# A minibinder and its target, side chain by side chain

The target was the bacteriophage T5 Orf172 DNA-binding domain-containing protein from Thalassavirus.

Target sequence: MPKLVTNNRKQNLEKIEELFLERLKSEGITEALMGKMVKTFYGTAPWYSARSRKAQKSRRQMFYYMGHSLLLLCKKHSIPTKAGFVYAVTNKTFPNCVKLGHTKDCEDRLMQYQTHSPLKDYEMTWQQFTLDSYAAEQKLLSLFERIRPNGEWVSLQTEDTLKLKQLLNKSFKSLSY

Starting minibinder: MPVSFEDLMSGSGEDAEDDKFLFFLLILAKALDVEISREDLEAIRKLLKGKKAREFFDRIYGR

Predicted structure:
Amino acid sequence: MPKLVTNNRKQNLEKIEELFLERLKSEGITEALMGKMVKTFYGTAPWYSARSRKAQKSRRQMFYYMGHSLLLLCKKHSIPTKAGFVYAVTNKTFPNCVKLGHTKDCEDRLMQYQTHSPLKDYEMTWQQFTLDSYAAEQKLLSLFERIRPNGEWVSLQTEDTLKLKQLLNKSFKSLSY
Amino acid sequence: MPVSFEDLMSGSGEDAEDDKFLFFLLILAKALDVEISREDLEAIRKLLKGKKAREFFDRIYGR
């Protein structure tokens, strides 16, 4: 029954967390921090051009994981931050509509949409980590015509629905990391 | 070719998830210029389960 091995690993992780909490509290989540984290991870072997699909996918996965993990640390230790995710949720039953919003936790937010869906058919088709997710949401909302009978659902033309990720990326420039 | 983010994130299971989070903490500490003692670094290295995780650690902190 090696429960001690599992607890020892968890205790070591918590010791590492404590080494930098004061620094994180005082400095916050900044563009400089995100840039340094990316450079530290890639070292001296940066990916070729951001234009390649493999490099873009790798960058999106990295930013998602880093942003998600930072937000979990901030929540765990009650560190306030404006950083978060701005996102788009869609549903095949309403194909020409998109819900724009922001959250600290994309998986939890998507599950909230699914709670009242018998088919579990909501999809978070786009998300982006940003240093001020409320401001990013407001910027996106200002760029789209919207009809909001019961929230922040935005009506789309059919051609915009077909290229939704491209439209959102073009309408909201990626973060400067 | 150096270990890619996709290589590190492709693992599954409890140990792989712990290794991923450990790397996040190490990257964050280095990005914040937080010193980690040699004793703690050696303890952390012993906790890493995968070969790629150990390679990435050695690249970041050197031996």

Every structure and effect here was predicted by computer, and none was confirmed by experiment.

## The binder's N-terminal loop and the start of helix 2

We begin with the binder mutation S4D, which left predicted binding about the same. S4 had rested against the target's W47, whereas the aspartate formed a salt bridge with the target's K54, perhaps an even trade. The starting design remained the parent, meaning the best so far and the base for further mutations.

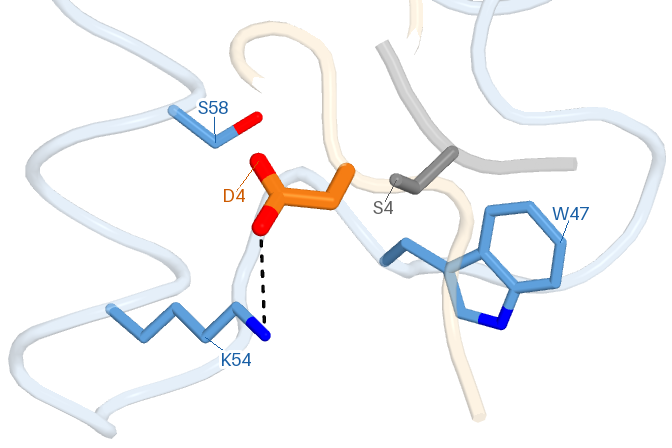
S4D beside target W47, K54 and S58, with the old side chain gray, the new one orange and target residues blue. Throughout, dashed lines are the polar contacts of just the one model drawn; only those that persist from model to model count as bonds in the text.

D18F, in helix 2, outperformed the parent in silico. The aspartate had made a salt bridge with target R9, while phenylalanine lay against both R9 and target L13. Binder D19 also lost its bridge to R9, but binder D15 formed one. The ring probably buried nonpolar surface while a neighbor took care of the charge. This design became the parent.

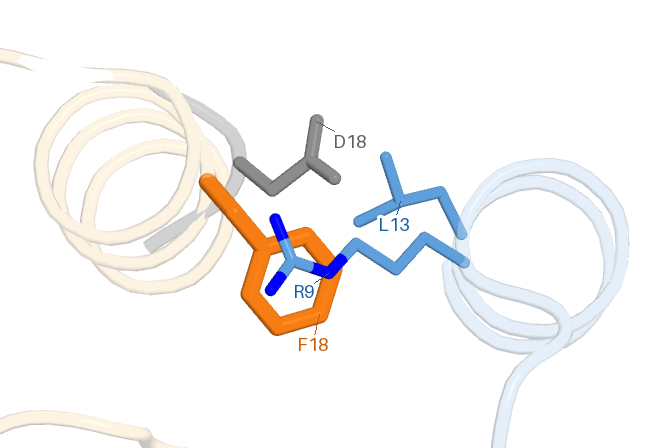
D18F beside target R9 and L13.

## Helix 2 and the target's nonpolar surface

Pairing L25W in helix 2 with R59Q in helix 4 was predicted to diminish binding sharply. L25 had nestled among target L13, I16, E17, F20 and L73, and tryptophan lost touch with L13 and I16. R59 had only grazed target T44, and glutamine made no lasting contact. This design alone could not apportion the blame.

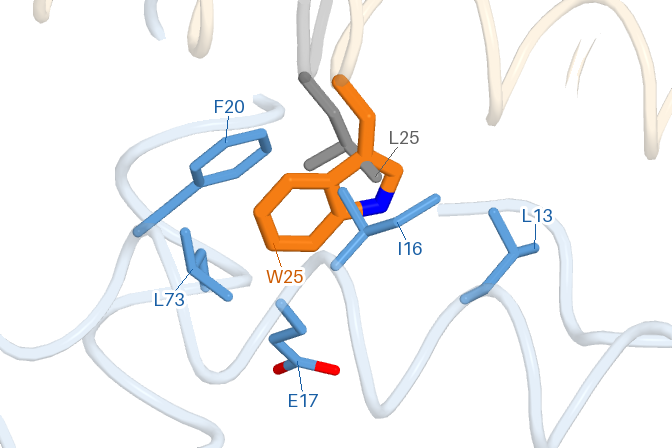
L25W among target L13, I16, E17, F20 and L73.

A design with F24Y in helix 2 and I36W in the following loop underperformed by a wide margin in silico. Tyrosine hydrogen-bonded to the backbone of target L70 but gave up the phenylalanine's contacts with M66 and L73. Tryptophan kept target L19 and added L4 and I16. Burying a hydroxyl or accommodating a bulky ring may have been costly, though the effects were not separated.

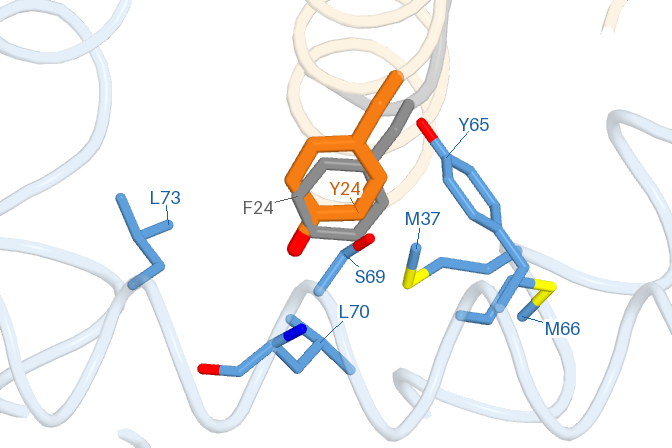
F24Y among target M37, Y65, M66, S69, L70 and L73.

What about L25W alone? It greatly underperformed the parent in silico, so R59Q was not needed for a large loss. Tryptophan again lost target L13, while binder K20 and F21 lost interactions with target Y65. The larger ring plausibly fitted the leucine's space poorly and disturbed the seating of the helix.

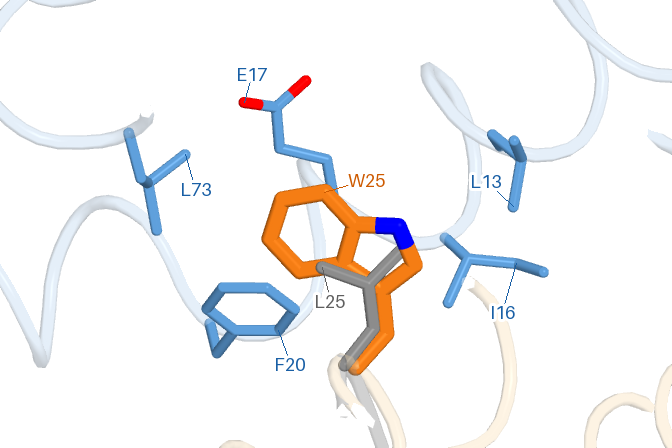
L25W with target L13, I16, E17, F20 and L73 around it.

With F18Q, the prediction was for greatly diminished binding. Glutamine held neither target R9 nor L13, binder D15 lost its salt bridge to R9, and binder F21 and L25 lost contact with L13. A flexible, polar side chain apparently could not organize this patch as the ring had. The parent kept F18.

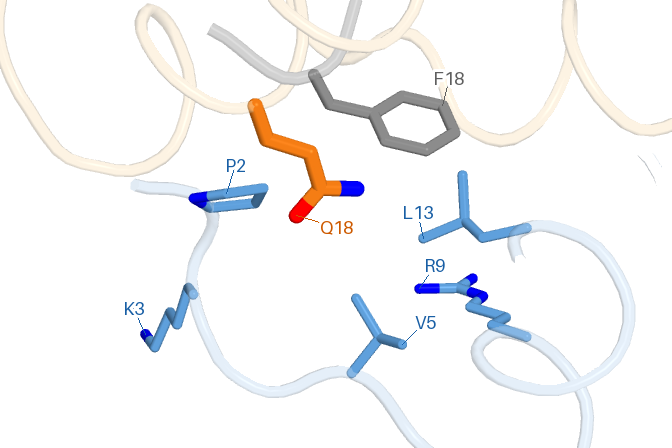
F18Q near target P2, K3, V5, R9 and L13.

## Helices 1 and 4, around target F41 and W47

V3N in the N-terminal loop, together with F56L in helix 4, roughly matched the parent in silico. Position 3 had no stable hold on the target before or after. Leucine lost the contact F56 had made with target F41, suggesting that this pairing of rings was dispensable. Neither mutation was kept.

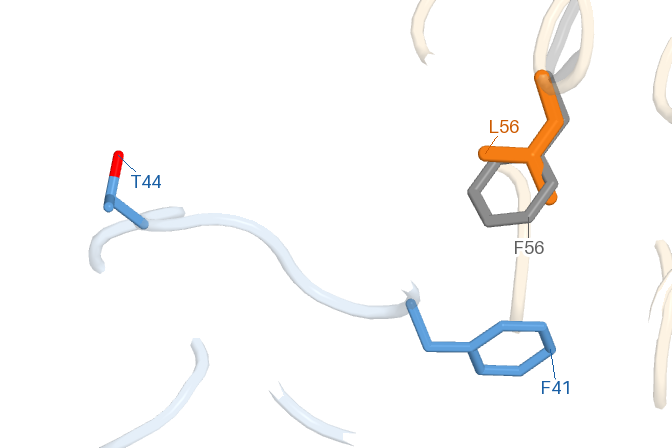
F56L near target F41 and T44.

Predicted binding also held level with E6H in helix 1 plus F18Y. Position 6 exchanged target K54 for W47 and S58, hydrogen-bonding to the serine. Tyrosine preserved the contacts with target R9 and L13, as one might expect of a similar ring. The parent stayed as it was.

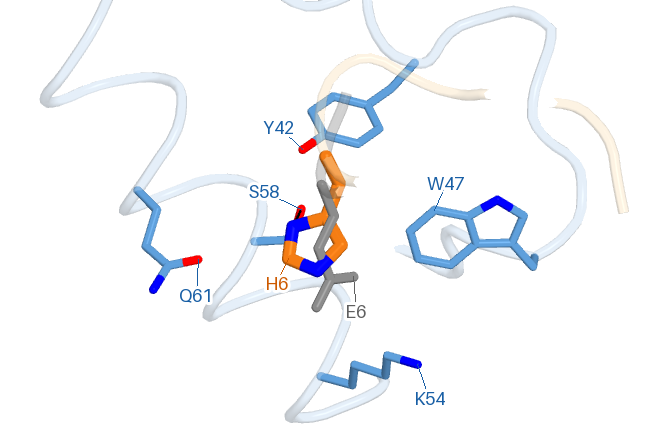
E6H near target Y42, W47, K54, S58 and Q61.

The combination of F23I in helix 2 and F56M was predicted to boost binding. Neither residue at position 23 engaged the target consistently, and methionine touched target F41 just as phenylalanine had. Elsewhere, binder I27 lost target M66. The contacts did not explain the gain, and neither mutation could be credited alone. Both passed into the new parent.

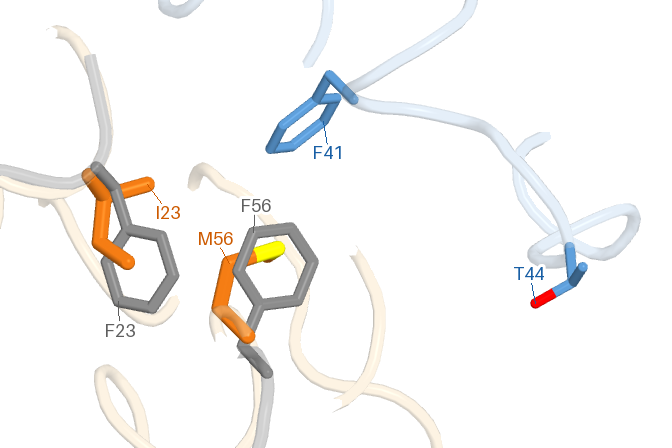
F56M and F23I, with target F41 and T44.

## The center of the interface and its margins

L25P, with D40I in helix 3, underperformed this parent severely in silico. Proline only brushed target L13, I16 and F20, where leucine had been well seated, and position 40 moved from target M1 to K15 and I16. Proline lacks the backbone hydrogen that a helix uses for bonding, making it the likelier culprit, although it was not tested alone.

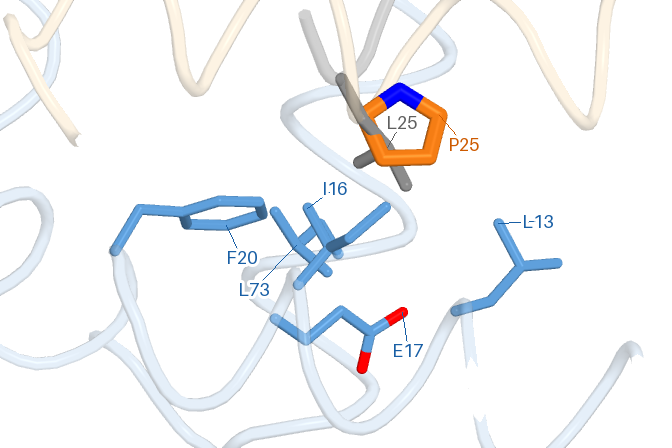
L25P among target L13, I16, E17, F20 and L73.

P2D near the N-terminus and K20R in helix 2 together made no clear difference to predicted binding. Aspartate skimmed target W47 as lightly as proline had, and arginine leaned on target Y65 like the lysine before it. The pair was set aside.

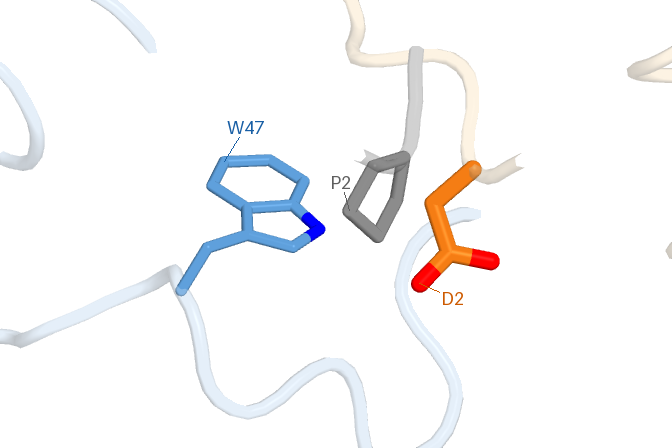
P2D beside target W47.

E14D, early in helix 2, performed on a par with the parent in silico and was not retained. Both residues hydrogen-bonded to target R9 through the backbone, which may be why shortening the side chain mattered little.

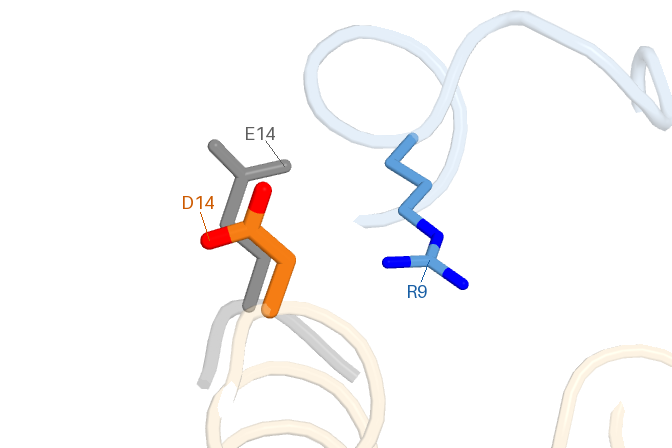
E14D beside target R9.

K20R then appeared alongside M56V, and this design outperformed the parent in silico. Arginine still met target Y65, and valine still met target F41. The new contacts arose in helix 1, where binder F5 made a backbone hydrogen bond to target S58 and binder E6 reached target S58 and Q61. The earlier neutral pairing of K20R hinted at a role for valine, without isolating it. Both mutations were carried forward.

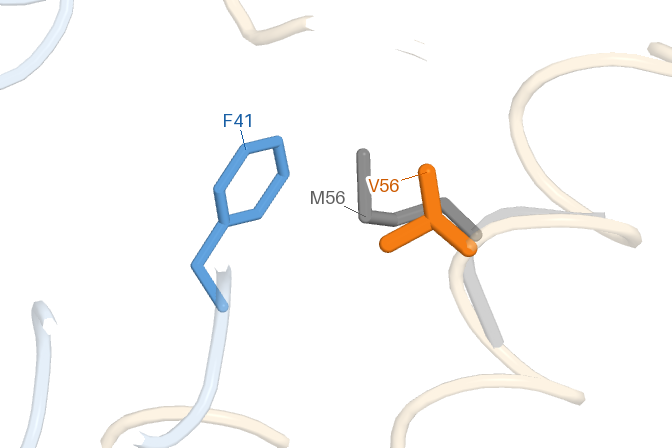
M56V beside target F41.

Combining S37P, in the loop before helix 3, with E42R in that helix left predicted binding essentially unchanged. Neither position had a steady partner on the target before or after, which probably explained the tolerance for a proline and a charge reversal. The parent stood.

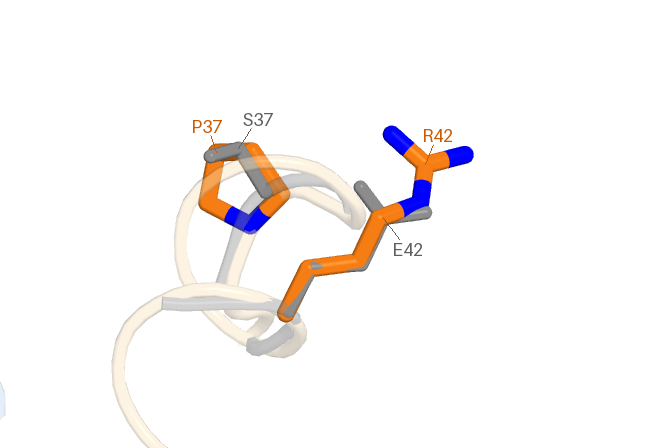
S37P and E42R, with no target residue close enough to be drawn.

## Along helix 2 and into the adjoining loop

R20F was predicted to diminish binding. Phenylalanine kept the arginine's contact with target Y65, but the neighboring binder F21 lost its backbone hydrogen bond to Y65 and its contact with target S69. A long, flexible, positively charged side chain, whether lysine or arginine, seemed to suit this spot better than a rigid ring.

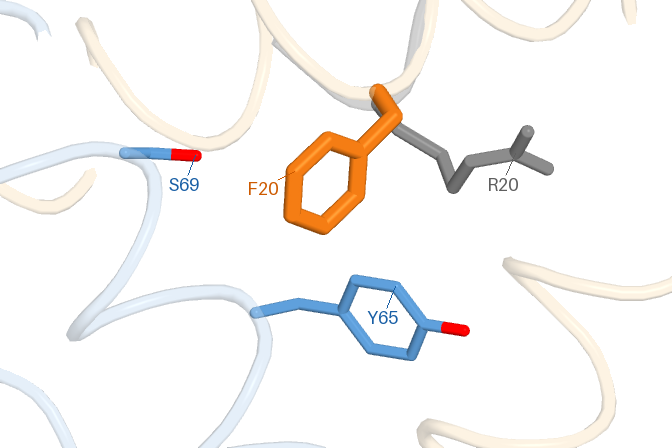
R20F beside target Y65 and S69.

At the end of helix 2, L32R underperformed in silico. Leucine had touched target F20, R23, L24, E27 and L33. Arginine gained a salt bridge with E27 and a hydrogen bond to the backbone of target G28, but let go of F20 and L24. The new polar bonds apparently did not repay the lost hydrophobic packing.

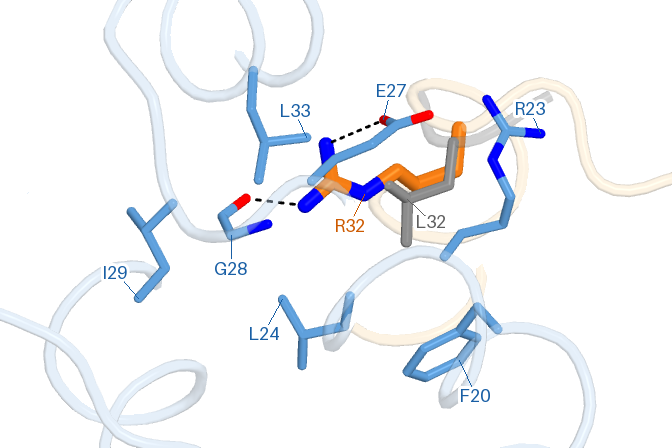
L32R among target F20, R23, L24, E27, G28, I29 and L33.

A design carrying P2V and F18Y came out about even with the parent in silico. Position 2 shifted from target W47 to A45, and tyrosine again covered target R9 and L13, consistent with either ring serving there. Neither mutation was adopted.

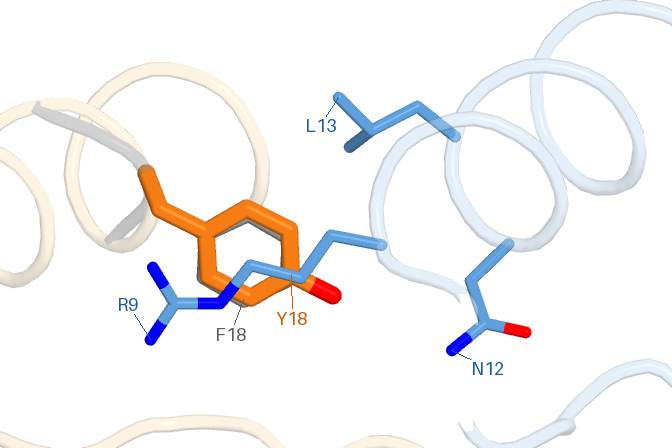
F18Y beside target R9, N12 and L13.

F18M and K30D, both in helix 2, were together predicted to diminish binding. Methionine still reached target R9 and L13, and aspartate added a hydrogen bond to target T40, which lysine had simply touched. However, binder F21 lost target S69 and binder L25 lost target L73. Either mutation might have shifted the helix, and both were dropped.

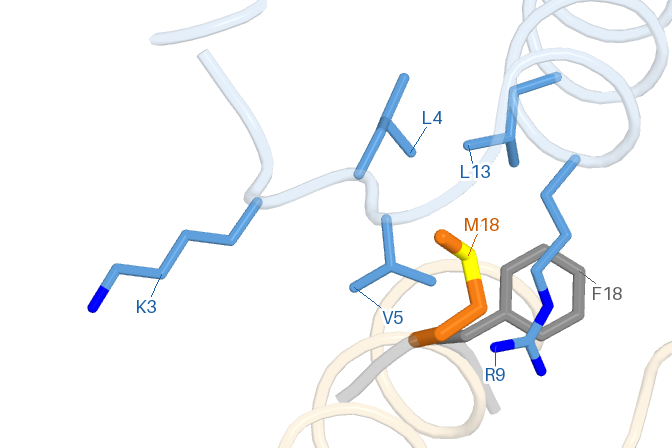
F18M near target K3, L4, V5, R9 and L13.

The loop mutations P2M and D33Y had no appreciable joint effect on predicted binding. Position 2 traded target W47 for A45. Tyrosine preserved the backbone hydrogen bond to target R23 and lay against target K36 in place of the aspartate's salt bridge, possibly a fair exchange. The parent was retained.

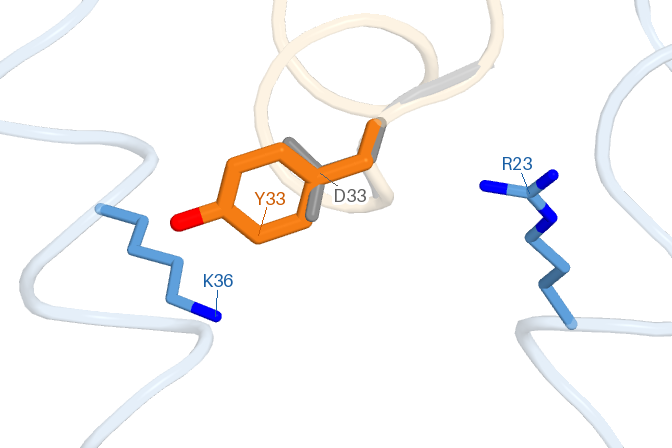
D33Y beside target R23 and K36.

## The whole interface

The best design overall differed from the start by D18F, K20R, F23I and F56V, and far outperformed it in silico.

Its sequence: MPVSFEDLMSGSGEDAEFDRFLIFLLILAKALDVEISREDLEAIRKLLKGKKAREVFDRIYGR

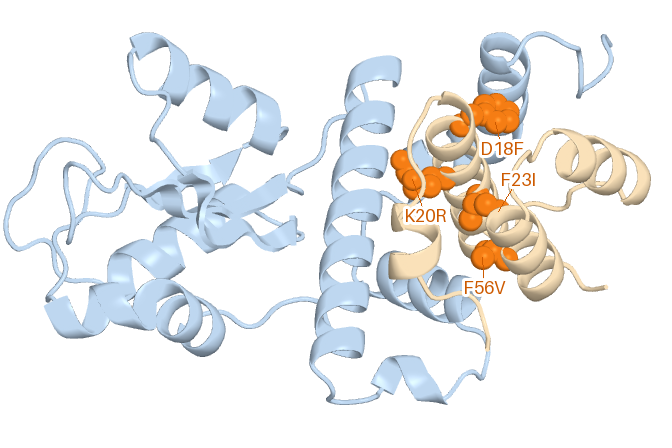
The final complex, with the target pale blue, the binder pale orange and side chains that differ from the start as orange spheres.

So what did this target want from a binder? In the confidently predicted final interface, helix 2 supplied a nonpolar face of F18, F21, F24, L25, I27, L28 and L32, against a target surface that included L13, F20, M37 and L70. The predictions favored an aromatic ring at binder position 18, with an acidic residue nearby for target R9. They also favored leucine at 25 and 32, and arginine or lysine at 20, beside target Y65.

Around target F41, the best design used F5 and a compact V56, although position 56 only ever changed alongside another mutation. Binder positions 2, 3, 4, 6, 14, 33, 37 and 42 tolerated the replacements tried.

The predictions argued against aspartate or glutamine at 18, phenylalanine at 20, tryptophan at 25 and arginine at 32. They also disfavored the pairs F24Y with I36W, L25P with D40I, and F18M with K30D. Above all, they favored well-fitted nonpolar side chains on the contact face of helix 2, even where an alternative offered a salt bridge.